# Side-chain replacements in a nanobody against an SDR oxidoreductase

The site on this SDR family NAD(P)-dependent oxidoreductase from Eubacteriales poses a mixed chemical problem. Its helices and loops present hydrophobic side chains, charges and exposed backbone, and a binder must cover the nonpolar parts while compensating polar groups for the water they lose.

Target sequence: MKVLVIGADKGLGALLPGVLKEGGHDVAAGYYNLEGYSGDTDDDILRLQMDVTDETQLLKAADRLKEKYGELDAVIDVAGILLNDDREKNLLEQPLESIRAHMDVNALGLLLAFRSLLPVMAKGSRFFAVTSEGGSFTLAGTLFPAYSVSKTAANKFVQVLRLTLAEQGNTDVDLIAVHPGRMNTEMGRTTANMEPIDSAYGFRDLVEGKTKVDSSKNWFIDYKGNPMPV

Starting nanobody (VHH) sequence: EVQLVESGGGLVQAGGSLRLFCAASGFAVKKHFMAWLRQAPGKRREWVALITNVGSTFYAKSVKDRFTISRDNAKNTVSLQMNSLKPEDTAIYFCAKIIPPSPSRFGSWGQGTQVTVSS

Co-folded model of the target and the binder:
């Protein structure tokens, strides 16, 4: 399959290209800062500059993807931020610029990435938008408050975009919100728990169809394919 | 069959450096996620550094910016450069191949090499 990973700079996003290549897929990887990439360059992975807040970069990446692959079979959009202000300060204290940054990247960035790539997505393809359990109204809490608000907005964008495609009679692309697991460090929380790697293999199973998902029933799932509460 | 042989350990003063080597046979390191683990006396084995099959690197918070994982695909080796060593880095260091989905996440590792950092 021809698969694009957006947000390949760190964490889950940096694990996904290797996991997908191991599965025999054709892989493209999008980076917030491609200049900072320091891994292998002697492979056939297409590496692209893709700041999800920069529509010009996203459209140029879409052109490059069309040139190389024609169409994409799947996208995994992992792009997102969790800034230190959000780890340390509640919403009554946090600087507004930090809150805006979370909204711009985590919510609007999802919208921009989806609409920029939609023209190069094949019939029957899937767009896996990484959101969060923090975006659930049911799973209430005060940790990471701006991040959580931004992921609620991202989940709502997914819902509205799915309805928009349905109204237009577009059944070619399936847009799914996915909670990636708990990713508060690059490699998870402890040395004994490598949940980011488990999540990466879970996303490969979703892409390959080994995990069955009926998105008309549940459009917000975890990386194992289980329904997430809205 | 898979074999991993660690070397390069020793006694070093705090602030010093060591470079560990892992020779792999029976598989190509380029095709796998490779890791360095360590185990201090009386503690659980913990991961230290990871390099993916596409050369992306990851580090435990305690060693980030001090340790560097690398590989040589032609020699089929993985290395760990350890700088600014601390007494807390004293452990047996193991090279491992990651085999997911595995309960242990590590399918094979070597006998290890001792690193001792004196104050």
């Amino acid at each position: 399959m021809k698969v694009l990973v957006i947000g390949a700079d760190k964490g889950l996003g940096a694990l996904l290209p290797g996991v997908l290549k191991e599965g025999g897929h054709d892989v493209a990887a999008g980076y917030y800062n491609l200049e900072g990439y320091s891994g292998d360059t002697d492979d056939d992975i297409l590496r692209l500059q893709m700041d999800v807040t920069d529509e010009t970069q996203l459209l140029k990446a879409a052109d490059r993807l069309k040139e190389k692959y024609g169409e994409l079979d799947a996208v995994i959009d992992v792009a997102g931020i969790l800034l230190n202000d959000d780890r340390e300060k509640n919403l009554l204290e946090q600087p507004l610029e930090s809150i805006r940054a979370h909204m711009d990247v985590n919510a609007l960035g999802l919208l921009l990435a989806f609409r920029s790539l939609l023209p190069v997505m094949a019939k029957g393809s899937r767009f896996f938008a990484v959101t969060s359990e923090g975006g659930s109204f049911t799973l209430a809490g005060t940790l990471f408050p701006a991040y959580s608000v931004s992921k609620t907005a991202a989940n709502k964008f997914v819902q509205v975009l799915r309805l928009t495609l349905a109204e237009q009679g577009n059944t070619d692309v399936d847009l799914i919100a996915v909670h990636p697991g708990r990713m508060n460090t690059e490699m998870g929380r402890t040395t004994a728990n490598m949940e980011p790697i488990d999540s990466a293999y879970g996303f490969r199973d979703l892409v390959e169809g080994k995990t069955k998902v009926d998105s008309s029933k549940n459009w917000f799932i975890d990386y194992k394919g289980n329904p997430m509460p809205v | 069959e898979v074999q991993l042989v660690e070397s390069g350990g020793g006694l070093v003063q705090a602030g010093g450096s060591l470079r560990l080597f892992c020779a792999a046979s029976g598989f190509a390191v380029k095709k796998h996620f490779m890791a360095w683990l360590r185990q201090a006396p009386g503690k659980r084995r913990e991961w230290v550094a990871l390099i993916t099959n596409v050369g992306s690197t990851f580090y435990a918070k305690s060693v980030k910016d001090r340790f560097t994982i690398s590989r040589d695909n032609a020699k089929n080796t993985v290395s760990l450069q350890m700088n600014s060593l601390k007494p807390e880095d004293t452990a047996i260091y193991f090279c491992a191949k990651i085999i997911p989905p595995s309960p242990s996440r590590f399918g094979s590792w070597g006998q290890g090499t001792q690193v001792t950092v004196s104050s």

All structures and binding outcomes here are predicted computationally, and none is measured. Numbering is sequential along each chain and follows no antibody scheme. Replacements are always in the binder, and each candidate is compared with the baseline, the best design so far.

## N53T and R105T

In CDR2, Asn53 rests against the target's helical Gly18 and hydrogen-bonds to its backbone. In CDR3, Arg105 lies on target Met194 and forms a salt bridge with Asp198. Predicted binding is sharply reduced, so the start remains the baseline. No reliable pose emerges. Threonine may be too short for either role, and it has no charge.

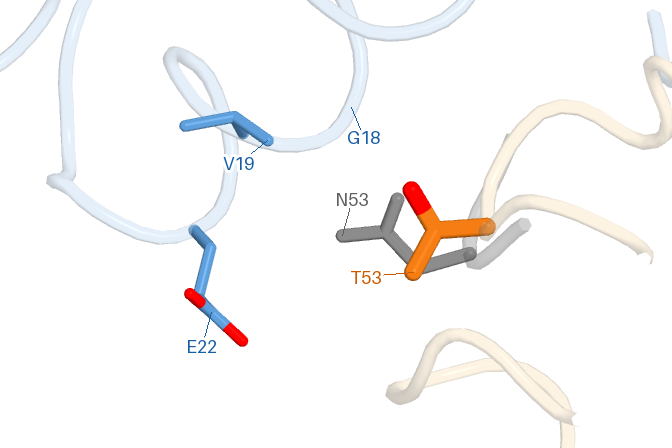
N53T near target Gly18, Val19 and Glu22, with the old side chain gray, the new one orange and target residues blue. Throughout, dashed lines are the polar contacts of just the one model drawn; some don't hold up in repeat predictions, and the text doesn't count them.

## F33Q and G55N

Phe33 in CDR1 covers target Leu15, Gly18 and Val19, while Gly55 in CDR2 grazes target Gly39 and Asp40. Predicted binding is reduced, and the baseline stays. Gln33 hydrogen-bonds to the target's Gly18 backbone, and Asn55 to its Asp40. These bonds may not repay the loss of aromatic packing or glycine's flexibility.

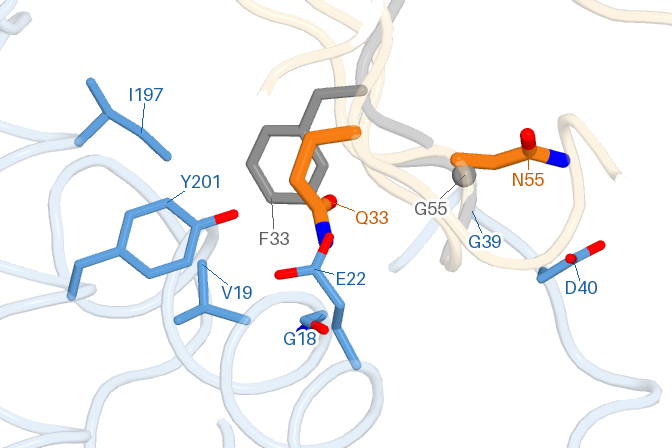
F33Q and G55N near target Gly18, Val19, Gly39 and Asp40.

## N53H and V54W

Beside Asn53 and its bond to target Gly18, the binder's Val54 touches target Gly18 and Ile45, and its backbone hydrogen-bonds to the loop residues Tyr37 and Asp40. The candidate is dropped, with predicted binding greatly reduced. Its placement is uncertain, but larger rings could crowd this close approach.

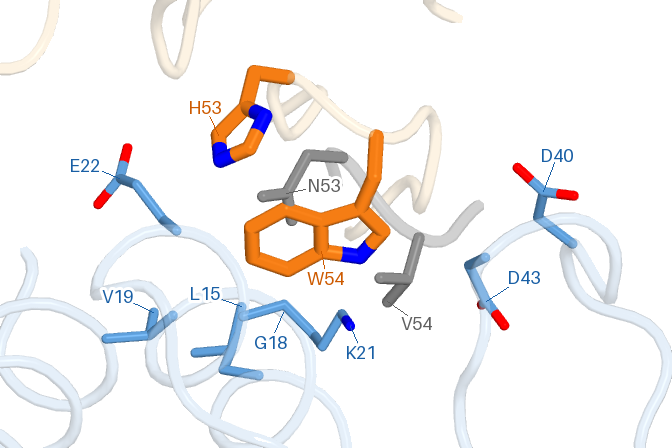
V54W and N53H near target Gly18, Lys21, Glu22 and Asp40.

## G55H and R105H

Gly55 skims target Gly39 and Asp40, and Arg105 pairs with target Asp198. Histidines here leave predicted binding strongly reduced and are not kept. The model gives no dependable contacts, though a shorter, mostly neutral histidine is probably a poor substitute in a salt bridge.

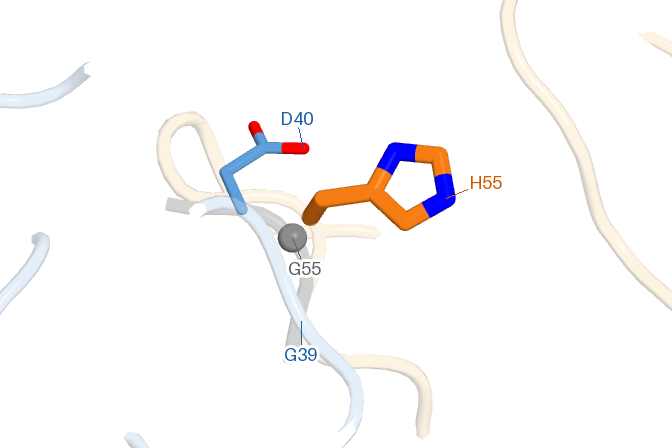
G55H beside target Gly39 and Asp40.

## S56A and I98Y

Ser56 in CDR2 lightly brushes target Ala14, Tyr37 and Gly39, and Ile98 in CDR3 only just reaches target Ile197. Predicted binding is improved, making this the baseline. Ala56 grazes target Ala14, while Tyr98 settles against the target's helical Ile197 and Tyr201. Fuller packing there is a plausible cause, although the alanine may also contribute.

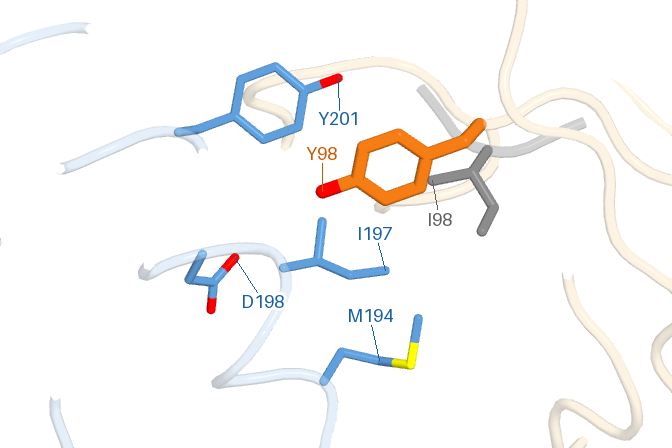
I98Y near target Met194, Ile197, Asp198 and Tyr201.

## K31D and P100Y

Lys31 in CDR1 has no consistent partner, and Pro100 in CDR3 rests on target Tyr201. With predicted binding improved, both replacements carry forward. Asp31 also lacks a steady contact, and Tyr100 keeps the proline's partner. A broader ring or altered overall charge could help, but the contacts do not explain the gain.

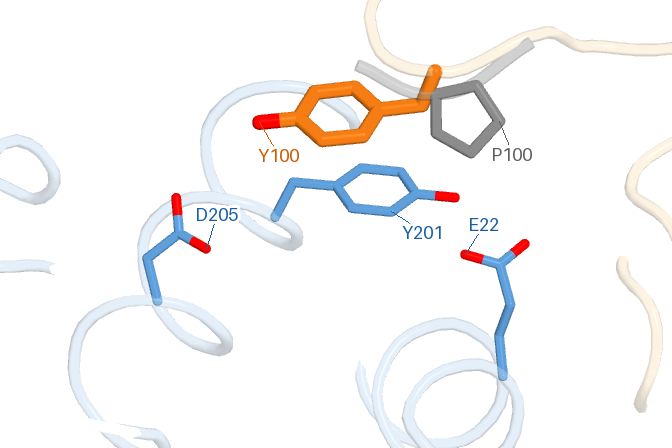
P100Y near target Glu22, Tyr201 and Asp205.

## F58W, Y100W and R105D

Phe58 in CDR2 sits against target Gly11, Ala14 and Leu15. Tyr100 meets target Tyr201, and Arg105 pairs with target Asp198. Predicted binding is severely reduced, so the baseline holds. There is no trustworthy pose. Asp105 would bring negative charge toward the target's aspartate, and the tryptophans may be too bulky.

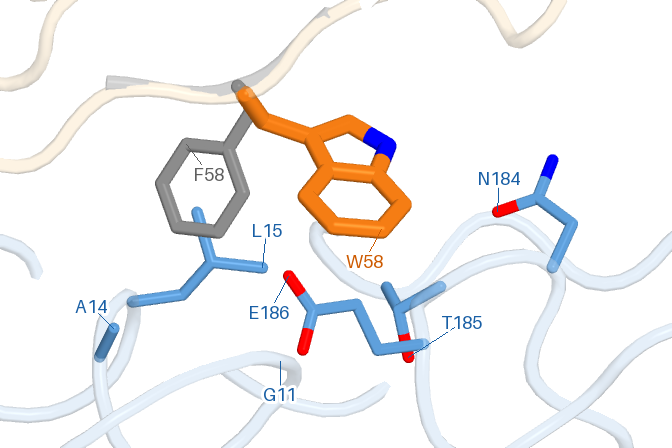
F58W, laid onto the earlier design's pose, near target Gly11, Ala14 and Leu15.

## N53S and Y100V

Asn53 bonds to the target's Gly18 backbone, and Tyr100 leans on target Tyr201. This pair is set aside because predicted binding is heavily reduced. The complex is poorly defined. Serine may fall short of the backbone, although this candidate cannot separate that from losing the ring.

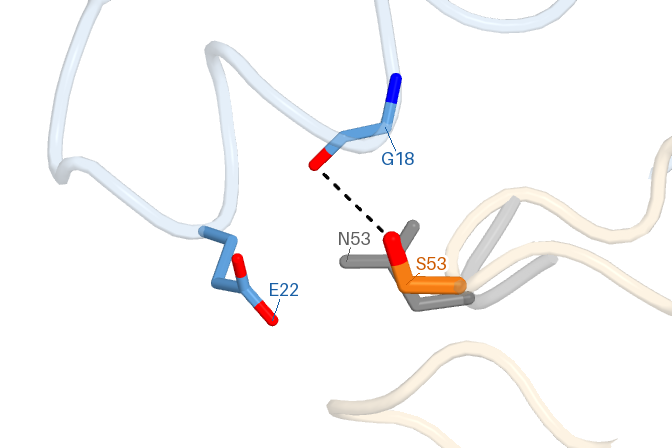
N53S near target Gly18 and Glu22.

## N53F and G55H

Asn53 engages target Gly18, while Gly55 lies at the edge of target Gly39 and Asp40. Predicted binding is reduced by a wide margin, and neither replacement stays. No convincing arrangement appears. Phenylalanine cannot make asparagine's side-chain hydrogen bond, and histidine may crowd the target loop.

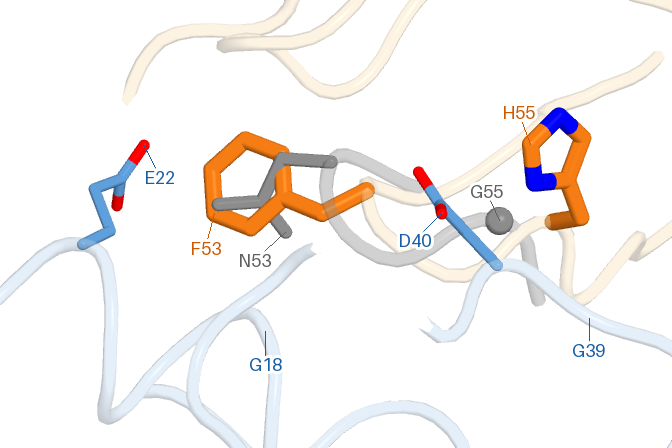
N53F and G55H near target Gly18, Glu22, Gly39 and Asp40.

## F33N, Y100N and R105K

Phe33 covers target Gly18 and Val19, Tyr100 contacts target Tyr201, and Arg105 bridges to target Asp198. The result is greatly reduced predicted binding, leaving the baseline in place. The pose is unresolved. Lysine retains the charge, so its shorter reach or the missing aromatic surfaces may be responsible.

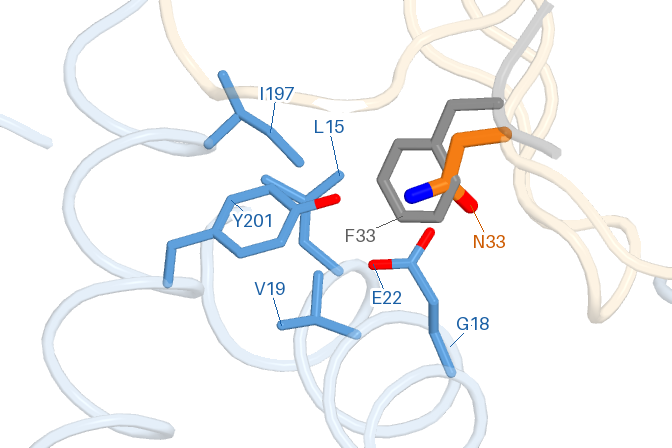
F33N near target Leu15, Gly18 and Val19.

## N53S, V54D and Y98L

Asn53 and Val54 meet target Gly18, with Val54 also against target Ile45, while Tyr98 spans target Ile197 and Tyr201. Predicted binding is sharply reduced, and the candidate is discarded. New contacts cannot be assigned. Placing a carboxylate in valine's nonpolar niche, near target Asp40, is one likely cost.

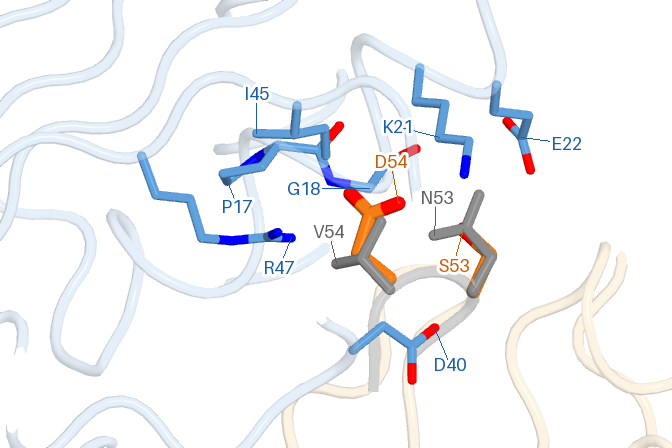
V54D and N53S, laid onto the earlier design's pose, near target Gly18, Asp40 and Ile45.

## F33R and R105S

Phe33 lies over target Gly18 and Val19, and Arg105 complements target Asp198. The baseline stands, as predicted binding is strongly reduced. Without a credible pose the cause is uncertain, but a charge on the nonpolar patch and a missing salt bridge could both matter.

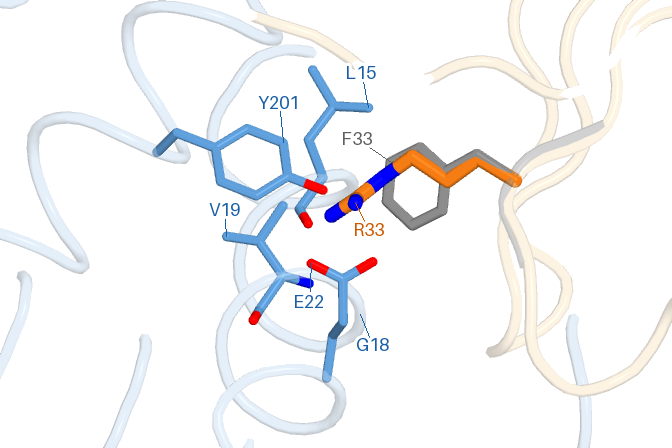
F33R, laid onto the earlier design's pose, near target Leu15, Gly18 and Val19.

## Y100V and P101R

Tyr100 touches target Tyr201, whereas its CDR3 neighbor Pro101 makes no lasting contact. Predicted binding is improved, and this candidate becomes the baseline. Val100 still meets Tyr201, and Arg101 forms a salt bridge with target Asp205, which may outweigh repulsion from the nearby target Arg204. Valine's acceptance here suggests that N53S was the costlier part of the earlier N53S and Y100V pair.

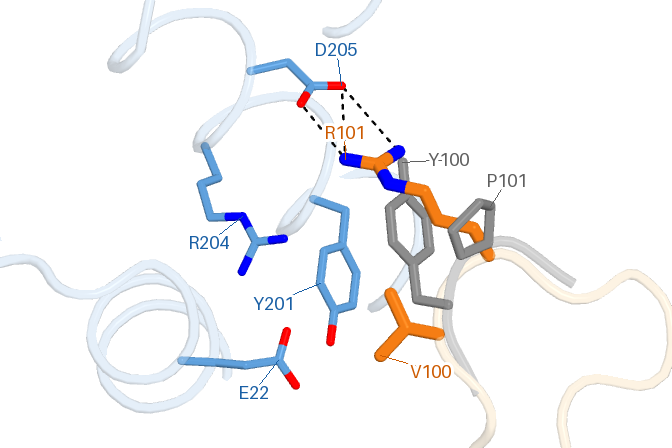
Y100V and P101R near target Tyr201, Arg204 and Asp205.

## R105N and F106S

Arg105 and Phe106 in CDR3 both press on target Met194, and the arginine also pairs with target Asp198. Predicted binding is greatly reduced, so both residues are retained. Neither Asn105 nor Ser106 holds a contact. Elsewhere, binder Phe33 loses target Val19 and framework Trp47 loses target Met194, suggesting that this end of CDR3 helps seat the wider interface.

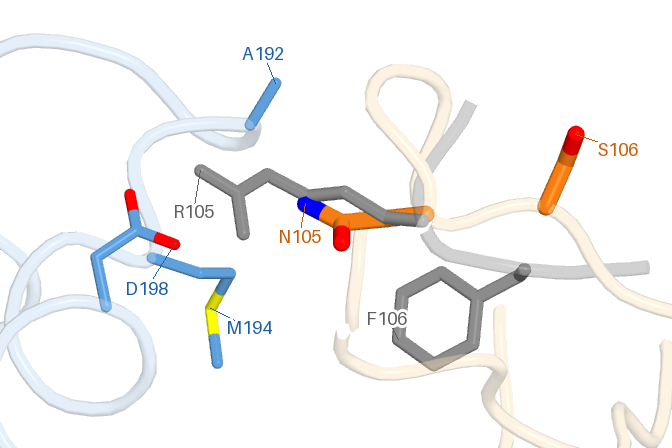
R105N and F106S near target Ala192, Met194 and Asp198.

## T57K, Y98L and V100P

Thr57 in CDR2 has no stable contact, Tyr98 rests on target Ile197, and Val100 on target Tyr201. Together the replacements give improved predicted binding and a new baseline. Lys57 brushes target Ser38, while Leu98 and Pro100 keep their predecessors' partners. Proline may stiffen CDR3, but the contacts offer no clear explanation.

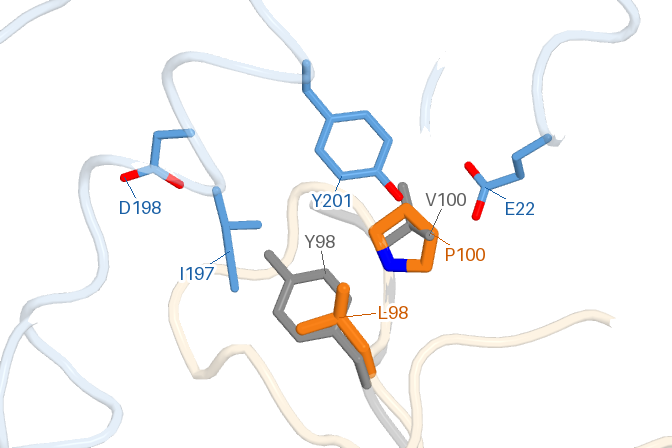
Y98L and V100P near target Ile197, Asp198 and Tyr201.

## The best design

The T57K, Y98L and V100P candidate ranks highest, with predicted binding greatly improved over the start. It differs from the start by K31D, S56A, T57K, I98L and P101R, with position 100 back to proline.

Final sequence: EVQLVESGGGLVQAGGSLRLFCAASGFAVKDHFMAWLRQAPGKRREWVALITNVGAKFYAKSVKDRFTISRDNAKNTVSLQMNSLKPEDTAIYFCAKLIPRSPSRFGSWGQGTQVTVSS

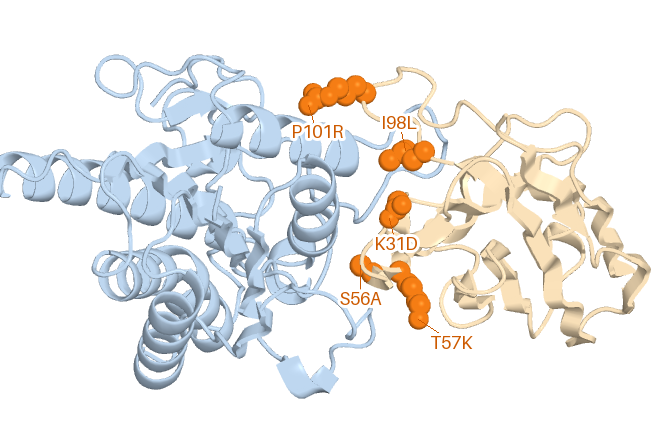
The whole final complex, with the target pale blue, the binder pale orange and side chains that differ from the start as orange spheres.

## What this target wants

Around the target helix bearing Ala14, Leu15, Gly18 and Val19, the predictions favor aromatic cover from binder Phe33 and Phe58, with Asn53 bonding to the backbone. At the adjoining target loop they favor compact, nonpolar Val54, a small Gly55, and framework Arg71 paired with target Asp40.

Along the other helix, they favor nonpolar surface at binder positions 98 and 100 against target Ile197 and Tyr201, where several shapes are accepted, and arginines at 101 and 105 for target Asp205 and Asp198. Binder Trp47 and Phe106 add aromatic packing on target Met194.

The predictions disfavor polar or charged replacements for Phe33, added bulk or charge at binder positions 53 to 55, and every tested candidate lacking Asn53 or Arg105. Because replacements always come in combination, these preferences for single positions remain inferences.